Researcher: The target is a YbaB/EbfC family nucleoid-associated protein from Glycomycetaceae, possibly just one domain of it. The binder is an antibody Fv.

Target sequence: MSSEMDFKQQFQQQSRQVEEIAKSVEAEVSSDDSAVRVIVGAGGSIKDMELTHRAFQKSGAELGELIVDTLRKAERRVQEEMSSRMSEVFGRTISPDDLGRRPQDD

Starting Fv: VH: EVQLQQSGAELARPGASVKLSCKASGYYFIFYFMQWVKQRPGQGLEWIGAIFPLNGNTRYIQNFKGKATLTADKSSSTAYMQLSSLASEDSAVYYCARTPGSSYFGGLAYWGQGTSVTVSS VL: DIVMTQSPASLSMAIGEKVTIRCITSTDVESYLNWYQQKPGEPPKLLISEATTLQPGVPSRFSSSGYGTDFVFTIENMLSEDVADYYCLQSNSEELTFGGGTKLEIK

Here is the predicted structure of the unmutated complex.
């Protein structure tokens, strides 16, 4: 088998794996007090958000900060899972910071 | 949504160098080849080369070896093309483009808006 | 390496007519041939990938066929919005090659 044929087959398989991982990875995170629960997918997409009665006992500013914090935790878990699964695909260590999908995100 | 945002127009003198940028968003930058295409005014499309940002590996068509240098910055999700020793034939619009997600060999699905480079004395 | 011969270089067609553009490659590119539309002041737009795969949002009046070295791109029932330049691109190797282009105008 020629090296060009191996190259094509390898990249096609890796491309399919990258797309499958990007579509399927998500994380469900609740705040410590269970006031907020979110589900975040790859790329930071918000798939679900649930607010309990504890959320409505908070000021608007408190709830806003908690939502942001909970989303950031969920995104971090998504990035960790993405990097772990992508490291297997490419056979090398890929850190969450290497993903770089949102250059302005902190 | 996949977006490729290119740097602004460049005006340069013969013999100078310019560095064009292509900032990617909406996808995981390091896992997809970034490719570059040239189009002179009123002319067709010409492929320049590609870079795989994960490892920095590059490919160039022969005509652009020594003319174009492709790099990528993983932390900013930005690909760069430096054009050296500029001459009048380098006056063109330069595009960055990305392959579709399902195949490396499926062509160029996502395109930047293009950067105009004008070389004049 | 690969020579791409795209014909015709320009074409004038009436609204409702069938447009046919050909792309001949000097070597076998299997199904790795792609078709692009480019309007003035815009980047190219991928219409068809891998010889026959219509991209999302592209109208069904666009189609293509072929394998190996001989490829045909077709627009059924031309509309005024189809006035553009069209290009084939082979992506069978690590170095890509565009055809010379076809300028499509209304008669």
């Amino acid at each position: 088998m020629s090296s060009e044929m191996d190259f094509k087959q390898q990249f096609q398989q890796q491309s399919r794996q990258v797309e499958e991982i990007a579509k399927s990875v998500e994380a469900e995170v609740s705040s410590d007090d269970s006031a907020v629960r979110v589900i975040v997918g790859a790329g930071g997409s918000i798939k679900d958000m649930e607010l309990t009665h504890r959320a409505f006992q908070k000021s608007g500013a408190e709830l806003g900060e908690l939502i942001v914090d909970t989303l950031r935790k969920a995104e971090r878990r998504v990035q960790e899972e993405m990097s772990s699964r992508m490291s297997e695909v490419f056979g090398r260590t890929i850190s969450p910071d290497d993903l770089g999908r949102r250059p302005q995100d902190d | 949504e996949v977006q490729l945002q290119q740097s602004g127009a460049e005006l340069a003198r013969p013999g100078a160098s310019v560095k064009l940028s292509c900032k990617a968003s909406g996808y995981y930058f390091i896992f997809y080849f970034m490719q570059w295409v040239k189009q002179r005014p009123g002319q067709g499309l010409e492929w320049i080369g590609a870079i795989f940002p994960l490892n920095g590996n590059t490919r160039y068509i022969q005509n652009f070896k020594g003319k174009a240098t492709l790099t990528a910055d993983k932390s900013s999700s930005t690909a760069y093309m430096q054009l050296s020793s500029l001459a009048s034939e380098d006056s063109a619009v330069y595009y960055c483009a990305r392959t579709p997600g399902s195949s490396y060999f499926g062509g160029l699905a996502y395109w930047g808006q293009g950067t105009s480079v004008t070389v004049s004395s | 390496d690969i020579v791409m011969t795209q014909s015709p270089a320009s074409l004038s067609m009436a609204i409702g007519e069938k447009v046919t553009i050909r792309c001949i490659t000097s070597t076998d590119v299997e199904s790795y041939l792609n078709w692009y539309q480019q309007k003035p002041g815009e980047p190219p737009k991928l219409l068809i990938s891998e010889a026959t795969t219509l991209q999302p949002g592209v109208p069904s009046r666009f189609s293509s066929s072929g394998y190996g070295t001989d490829f045909v791109f077709t627009i059924e029932n031309m509309l005024s919005e189809d006035v553009a330049d069209y290009y084939c691109l082979q992506s069978n190797s690590e170095e890509l090659t565009f055809g010379g282009g076809t300028k499509l105008e209304i008669k």

Where is the site?

Modeller: It spans a helix carrying target F7, K8, F11, Q12, S15 and E19, and a hydrophobic patch of target M82, M86, F90, I94 and L99. Numbering is sequential along each chain, not by an antibody scheme. All structures and outcomes here are computed predictions, unconfirmed by experiment.

Researcher: The starting design is the baseline. What about heavy-chain Y27K and F31Y? Y27 has no steady contact, while F31 rests against target M86, F90, I94 and L99.

Modeller: This variant ranks far lower, with no reliable binding pose. A hydroxyl may be costly in such a nonpolar patch, though the lysine could also be responsible.

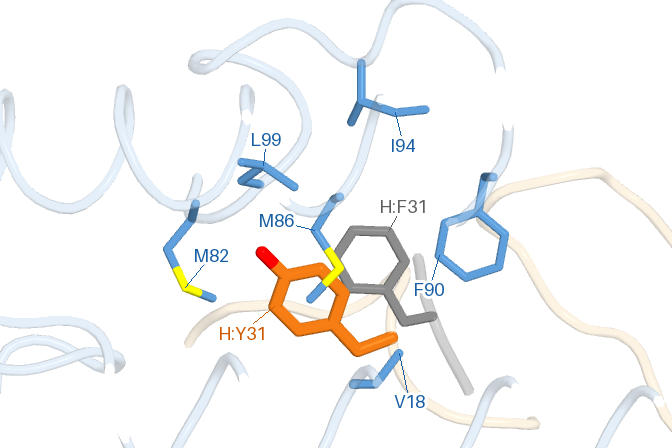
Heavy-chain F31Y near target M86, F90, I94 and L99, with the old side chain gray, the new one orange and target residues blue. In every panel, a dashed line is a polar contact in that particular model; the text goes by what most predictions agree on, which may be fewer bonds.

Researcher: And heavy-chain G101S with light-chain E30G and E94P? G101 grazes target E19, E30 forms a salt bridge with target K8, and E94 lies against target F7.

Modeller: They are expected to hurt badly, and the Fv cannot be placed with confidence. Losing the charge pair or reshaping loops through glycine and proline changes might explain it.

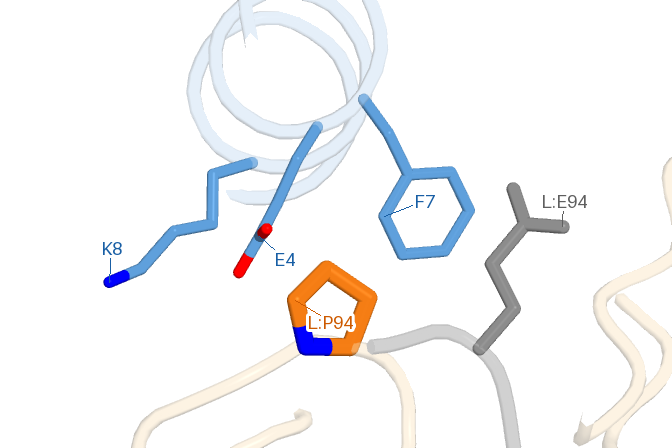
Light-chain E94P beside target E4, F7 and K8.

Researcher: Consider heavy-chain Y32L, L54K and S103E. Y32 hydrogen-bonds to target E19, L54 contacts target F90, R92 and I94, and S103's backbone bonds to target S15.

Modeller: The combination is predicted to destabilize the complex severely, leaving its arrangement uncertain. Leucine cannot keep the hydrogen bond, and lysine brings a positive charge near target R92; either could contribute.

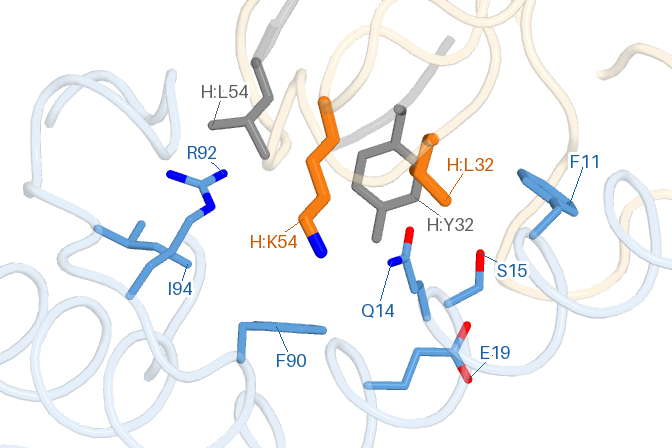
Heavy-chain L54K and Y32L with target E19, F90, R92 and I94.

Researcher: What do heavy-chain Y28I and F31L do? F31 occupies the hydrophobic patch, while Y28 bonds to target G43's backbone and touches target M82, L99 and R101.

Modeller: They are predicted to diminish binding sharply, and no dependable pose emerges. Both replacements are hydrophobic, which suggests that ring size, shape or the tyrosine hydroxyl also matters.

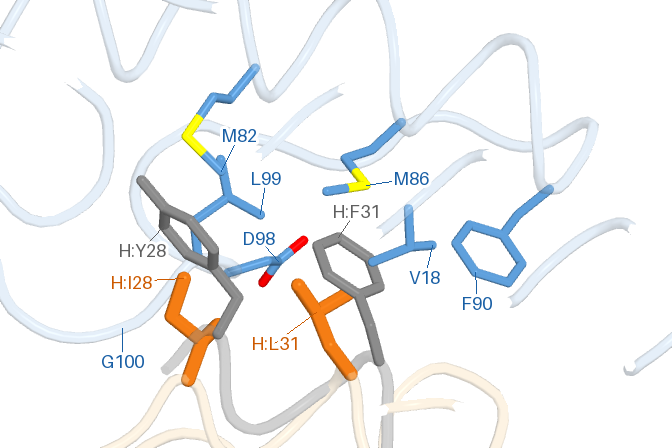
Heavy-chain F31L and Y28I among target M82, M86, F90 and L99.

Researcher: How about heavy-chain F31T and Y32G, at the residues contacting that patch and target E19, respectively?

Modeller: The variant ranks much lower, with its placement unresolved. Removing two neighboring rings probably sacrifices both nonpolar burial and the hydrogen bond.

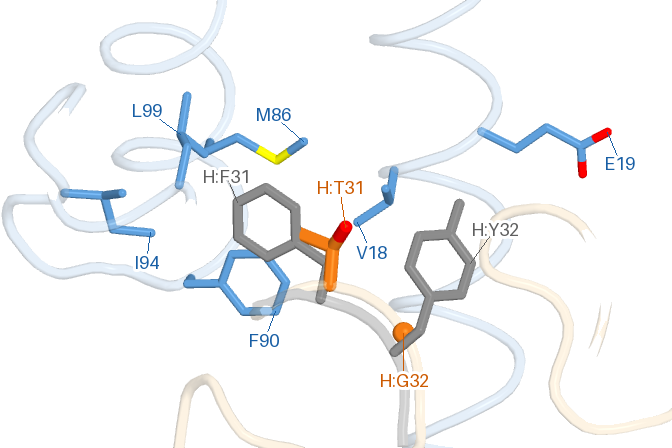
Heavy-chain F31T and Y32G near target E19, M86 and F90.

Researcher: Take heavy-chain Y28H, F33I and N55Y. Y28 holds target G43, M82, L99 and R101, F33 meets target F11, and N55 brushes target R92.

Modeller: These are expected to hurt. The pose shifts: H28 contacts only target L99, also bonding to its backbone, I33 reaches target F7 and F11, and Y55 meets target Q10. Heavy-chain F31, F52 and L54 lose target I94, F90 and R92, respectively, so new contacts along the helix apparently fail to compensate.

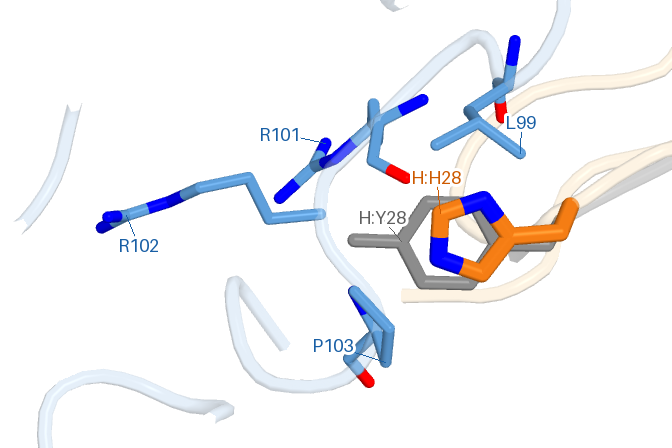
Heavy-chain Y28H in superposed structures, with target L99, R101 and P103.

Researcher: What happens with heavy-chain S102L and light-chain Y32F? S102's backbone hydrogen-bonds to target S15, and Y32 bonds to target Q12.

Modeller: A large drop in binding is predicted, without a trustworthy pose. Leucine may crowd the helix, while phenylalanine lacks the bonding hydroxyl; their effects cannot be separated.

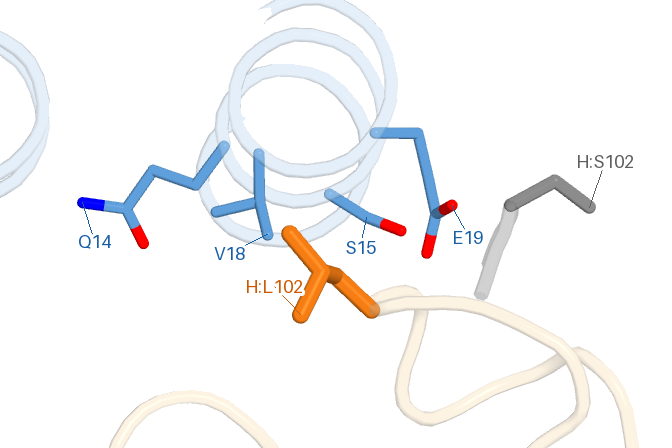
Heavy-chain S102L overlaid on the baseline pose, near target S15, V18 and E19.

Researcher: And heavy-chain I30T with G101P? I30 leans on target D98, and G101 only skims target E19.

Modeller: This pair is predicted to stabilize the complex and becomes the baseline. T30 keeps its contact and adds a hydrogen bond to target D98's backbone, while P101 settles against target E19. Heavy-chain Y28 gains target A22, and heavy-chain S102 gains target R16. The extra bond or a stiffer loop could be responsible.

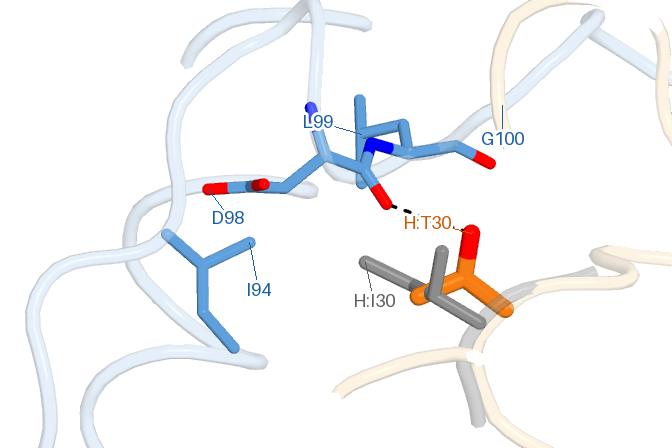
Heavy-chain I30T beside target D98, L99 and G100.

Researcher: What of heavy-chain L54Y and S102E? L54 sits against target F90, R92 and I94; S102 bonds to target S15 through its backbone and touches target R16.

Modeller: The variant falls far lower in rank, with no convincing pose. Both side chains grow, so crowding is plausible, and glutamate might also repel target E19.

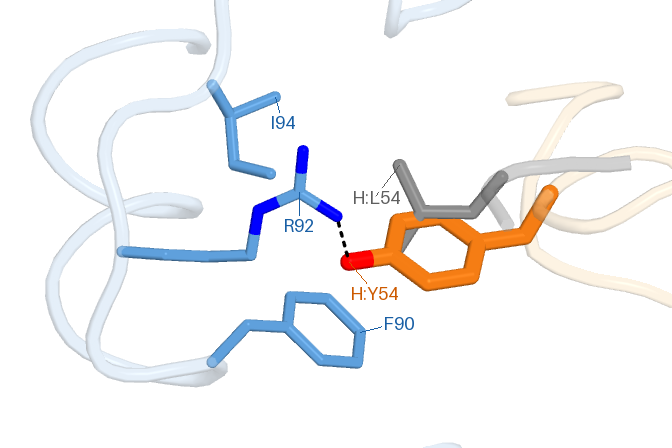
Heavy-chain L54Y with target F90, R92 and I94.

Researcher: Consider heavy-chain Y27Q and S103G. Y27 just reaches target P103, while S103 hydrogen-bonds to target Q12 and, through its backbone, S15.

Modeller: They are predicted to diminish binding. Q27 merely grazes target G43, G103 loses both hydrogen bonds, and heavy-chain S102 leaves target R16. Glycine may loosen the loop's hold on the helix, though glutamine could contribute.

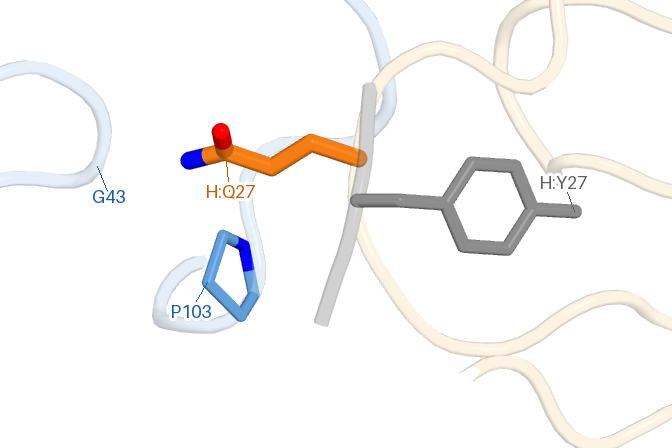
Heavy-chain Y27Q near target G43 and P103.

Researcher: How do heavy-chain F105D and light-chain E94K fare? F105 covers target K8, F11 and Q12, with a backbone bond to Q12. E94 currently has no persistent contact.

Modeller: Together they rank lower. D105 has only a hydrogen bond to target Q12, K94 finds no partner, and light-chain N92 loses its backbone bond to target K8. Aspartate forms no salt bridge with that lysine, so the lost aromatic packing probably goes uncompensated.

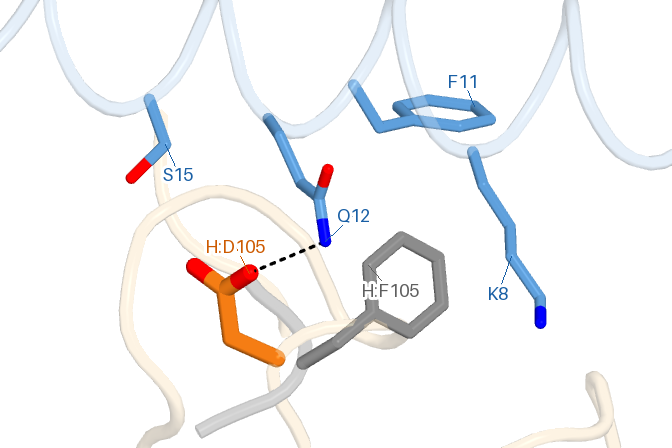
Heavy-chain F105D beside target K8, F11 and Q12.

Researcher: And heavy-chain Y27I with F52V? Y27 has its glancing contact with target P103, and F52 lies against target F90.

Modeller: These are expected to hurt greatly, leaving the binding mode uncertain. Valine may be too short to reach target F90, or Y27 may support its own loop.

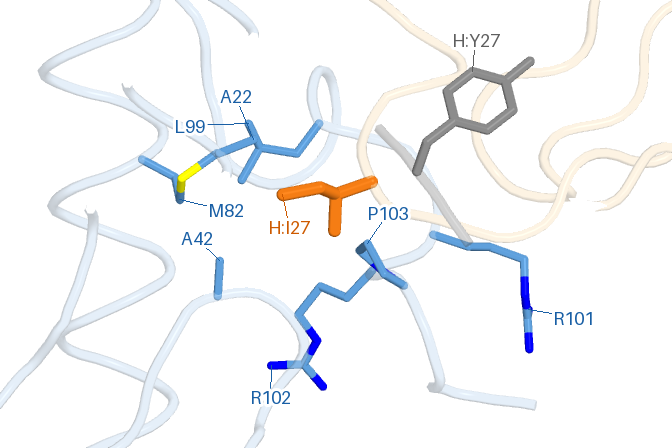
Heavy-chain Y27I overlaid on the baseline pose, near target R101, R102 and P103.

Researcher: What about heavy-chain T30I and S102A with light-chain N92D? T30 bonds to target D98's backbone, S102 contacts target S15 and R16, and N92 hydrogen-bonds to target K8.

Modeller: The ranking is essentially unchanged, so the baseline stays. I30 loses the hydrogen bond, A102 keeps its backbone bond and adds target E19, and D92 forms a salt bridge with target K8. Gains and losses may cancel, or each may matter little.

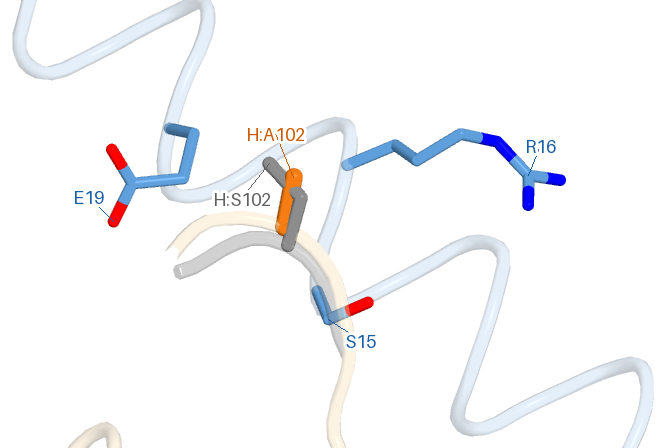
Heavy-chain S102A with target S15, R16 and E19.

Researcher: Take heavy-chain Y27F and Y28D. Y27 hardly touches target P103, while Y28 nestles against target A22, M82 and P103.

Modeller: Strong destabilization of the complex is predicted, and no pose is credible. A short, charged aspartate seems poorly suited to those nonpolar neighbors, although Y27F is not tested alone.

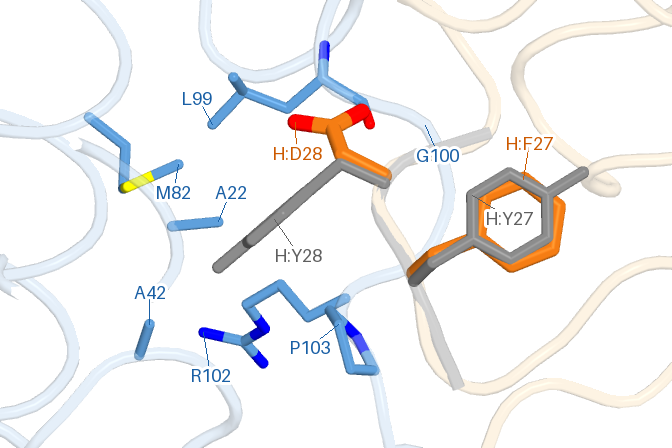
Heavy-chain Y28D and Y27F overlaid on the baseline pose, near target A22, M82 and P103.

Researcher: What about heavy-chain Y28F and T30N with light-chain Y32G? Y28 has those same neighbors, T30 touches and bonds to target D98, and Y32 now rests on target K8.

Modeller: This variant ranks lower. F28 retains all three contacts, and N30 keeps the hydrogen bond but loses the packing. G32 has no lasting contact, and heavy-chain L54 leaves target R92. The lost packing is a likelier cause than the missing hydroxyl at heavy-chain 28.

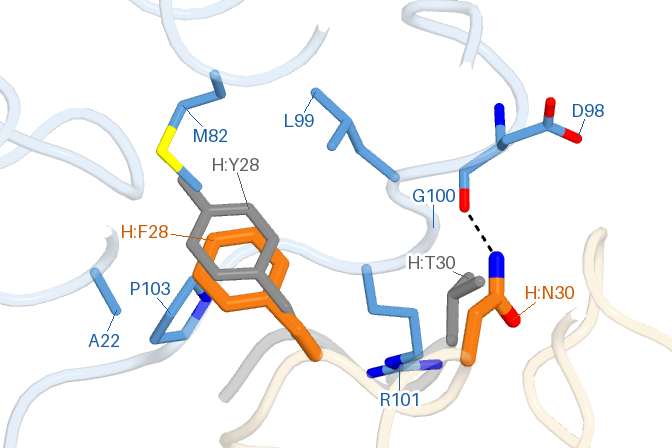
Heavy-chain Y28F and T30N with target A22, M82, D98 and P103.

Researcher: And heavy-chain N55D, P101T and F105Y? N55 brushes target R92, P101 meets target E19, and F105 spans target K8, F11 and Q12.

Modeller: They are expected to help, making this the baseline. D55 still only grazes target R92, T101 stays on target E19, and Y105 keeps target K8 and F11 but loses Q12. Heavy-chain T30 gains contact with target L99 and a bond to target G100's backbone. That adjustment may help, but the contacts offer no clear explanation.

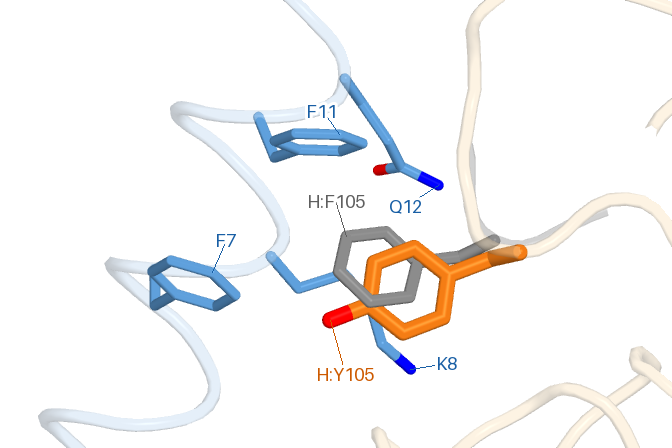
Heavy-chain F105Y among target F7, K8, F11 and Q12.

Researcher: How about heavy-chain R59L and S103F? R59 has no stable contact, and S103's backbone bonds to target S15.

Modeller: The pair is predicted to boost binding and is carried forward as the baseline. L59 remains without contacts, while F103 keeps the backbone bond and lies across target K8, F11 and Q12. This added burial plausibly outweighs losing light-chain E30's salt bridge to target K8 and light-chain Y32's bond to target Q12, though L59 may contribute indirectly.

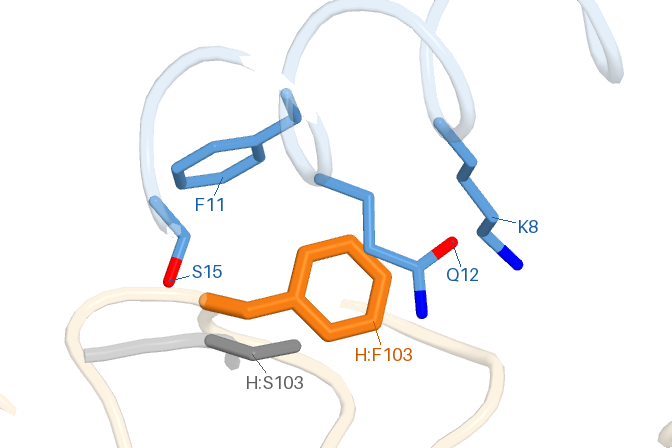
Heavy-chain S103F with target K8, F11, Q12 and S15.

Researcher: Consider heavy-chain Y28L and F103I. Y28 now contacts target A22, A42, M82, L99 and R101 and bonds to target G43's backbone. F103 has the helix contacts just described.

Modeller: The variant ranks far lower. L28 retains only target M82, I103 touches only target S15, and heavy-chain F29 and T30 lose backbone bonds to target G100 and L99. Branched side chains apparently cannot replace the reach of these rings.

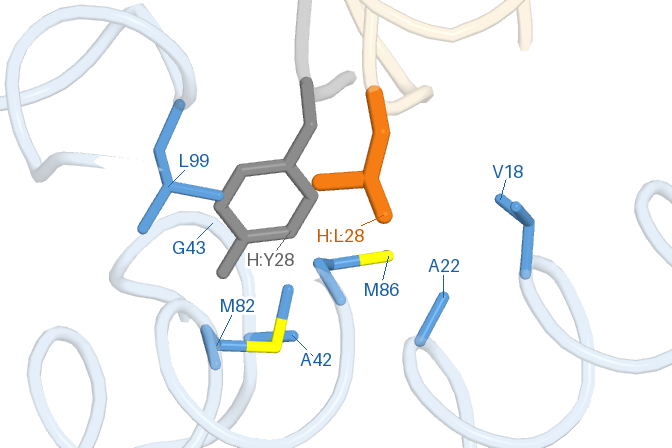
Heavy-chain Y28L near target A22, A42, G43, M82 and L99.

Researcher: Which design is best overall?

Modeller: The baseline carrying heavy-chain I30T, N55D, R59L, G101T, S103F and F105Y. It ranks far higher than the start, with a confidently predicted interface.

Final Fv: VH: EVQLQQSGAELARPGASVKLSCKASGYYFTFYFMQWVKQRPGQGLEWIGAIFPLDGNTLYIQNFKGKATLTADKSSSTAYMQLSSLASEDSAVYYCARTPTSFYYGGLAYWGQGTSVTVSS VL: DIVMTQSPASLSMAIGEKVTIRCITSTDVESYLNWYQQKPGEPPKLLISEATTLQPGVPSRFSSSGYGTDFVFTIENMLSEDVADYYCLQSNSEELTFGGGTKLEIK

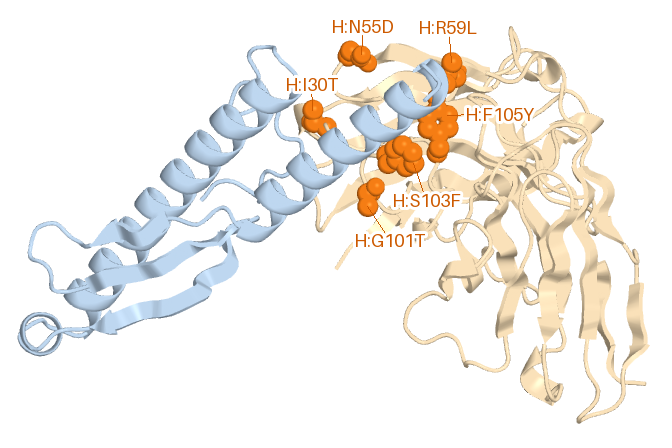
The final complex, with the target pale blue, the binder pale orange and side chains differing from the start as orange spheres.

Researcher: What does this target want from a binder?

Modeller: The predictions favor broad aromatic coverage of two surfaces, though grouped changes leave individual contributions uncertain. On one, heavy-chain Y28 reaches target A22, M82 and G43, while heavy-chain F31, F52 and L54 cover the nonpolar patch around target F90. Heavy-chain T30 offers a small polar side chain beside the backbone of target D98 to G100.

On the other, heavy-chain F33, F103, Y104 and Y105 surround target F11. Heavy-chain Y32 hydrogen-bonds to target E19, and heavy-chain T101 and S102 to target S15, with serine or alanine favored at 102. Light-chain Y32 and N92 hold target K8 through packing and hydrogen bonds.

The predictions argue against shrinking these rings or replacing them with charges, enlarging heavy-chain 102, and putting lysine or tyrosine at heavy-chain 54. Heavy-chain Y27 also seems worth keeping: it makes little contact, yet every variant replacing it ranks lower.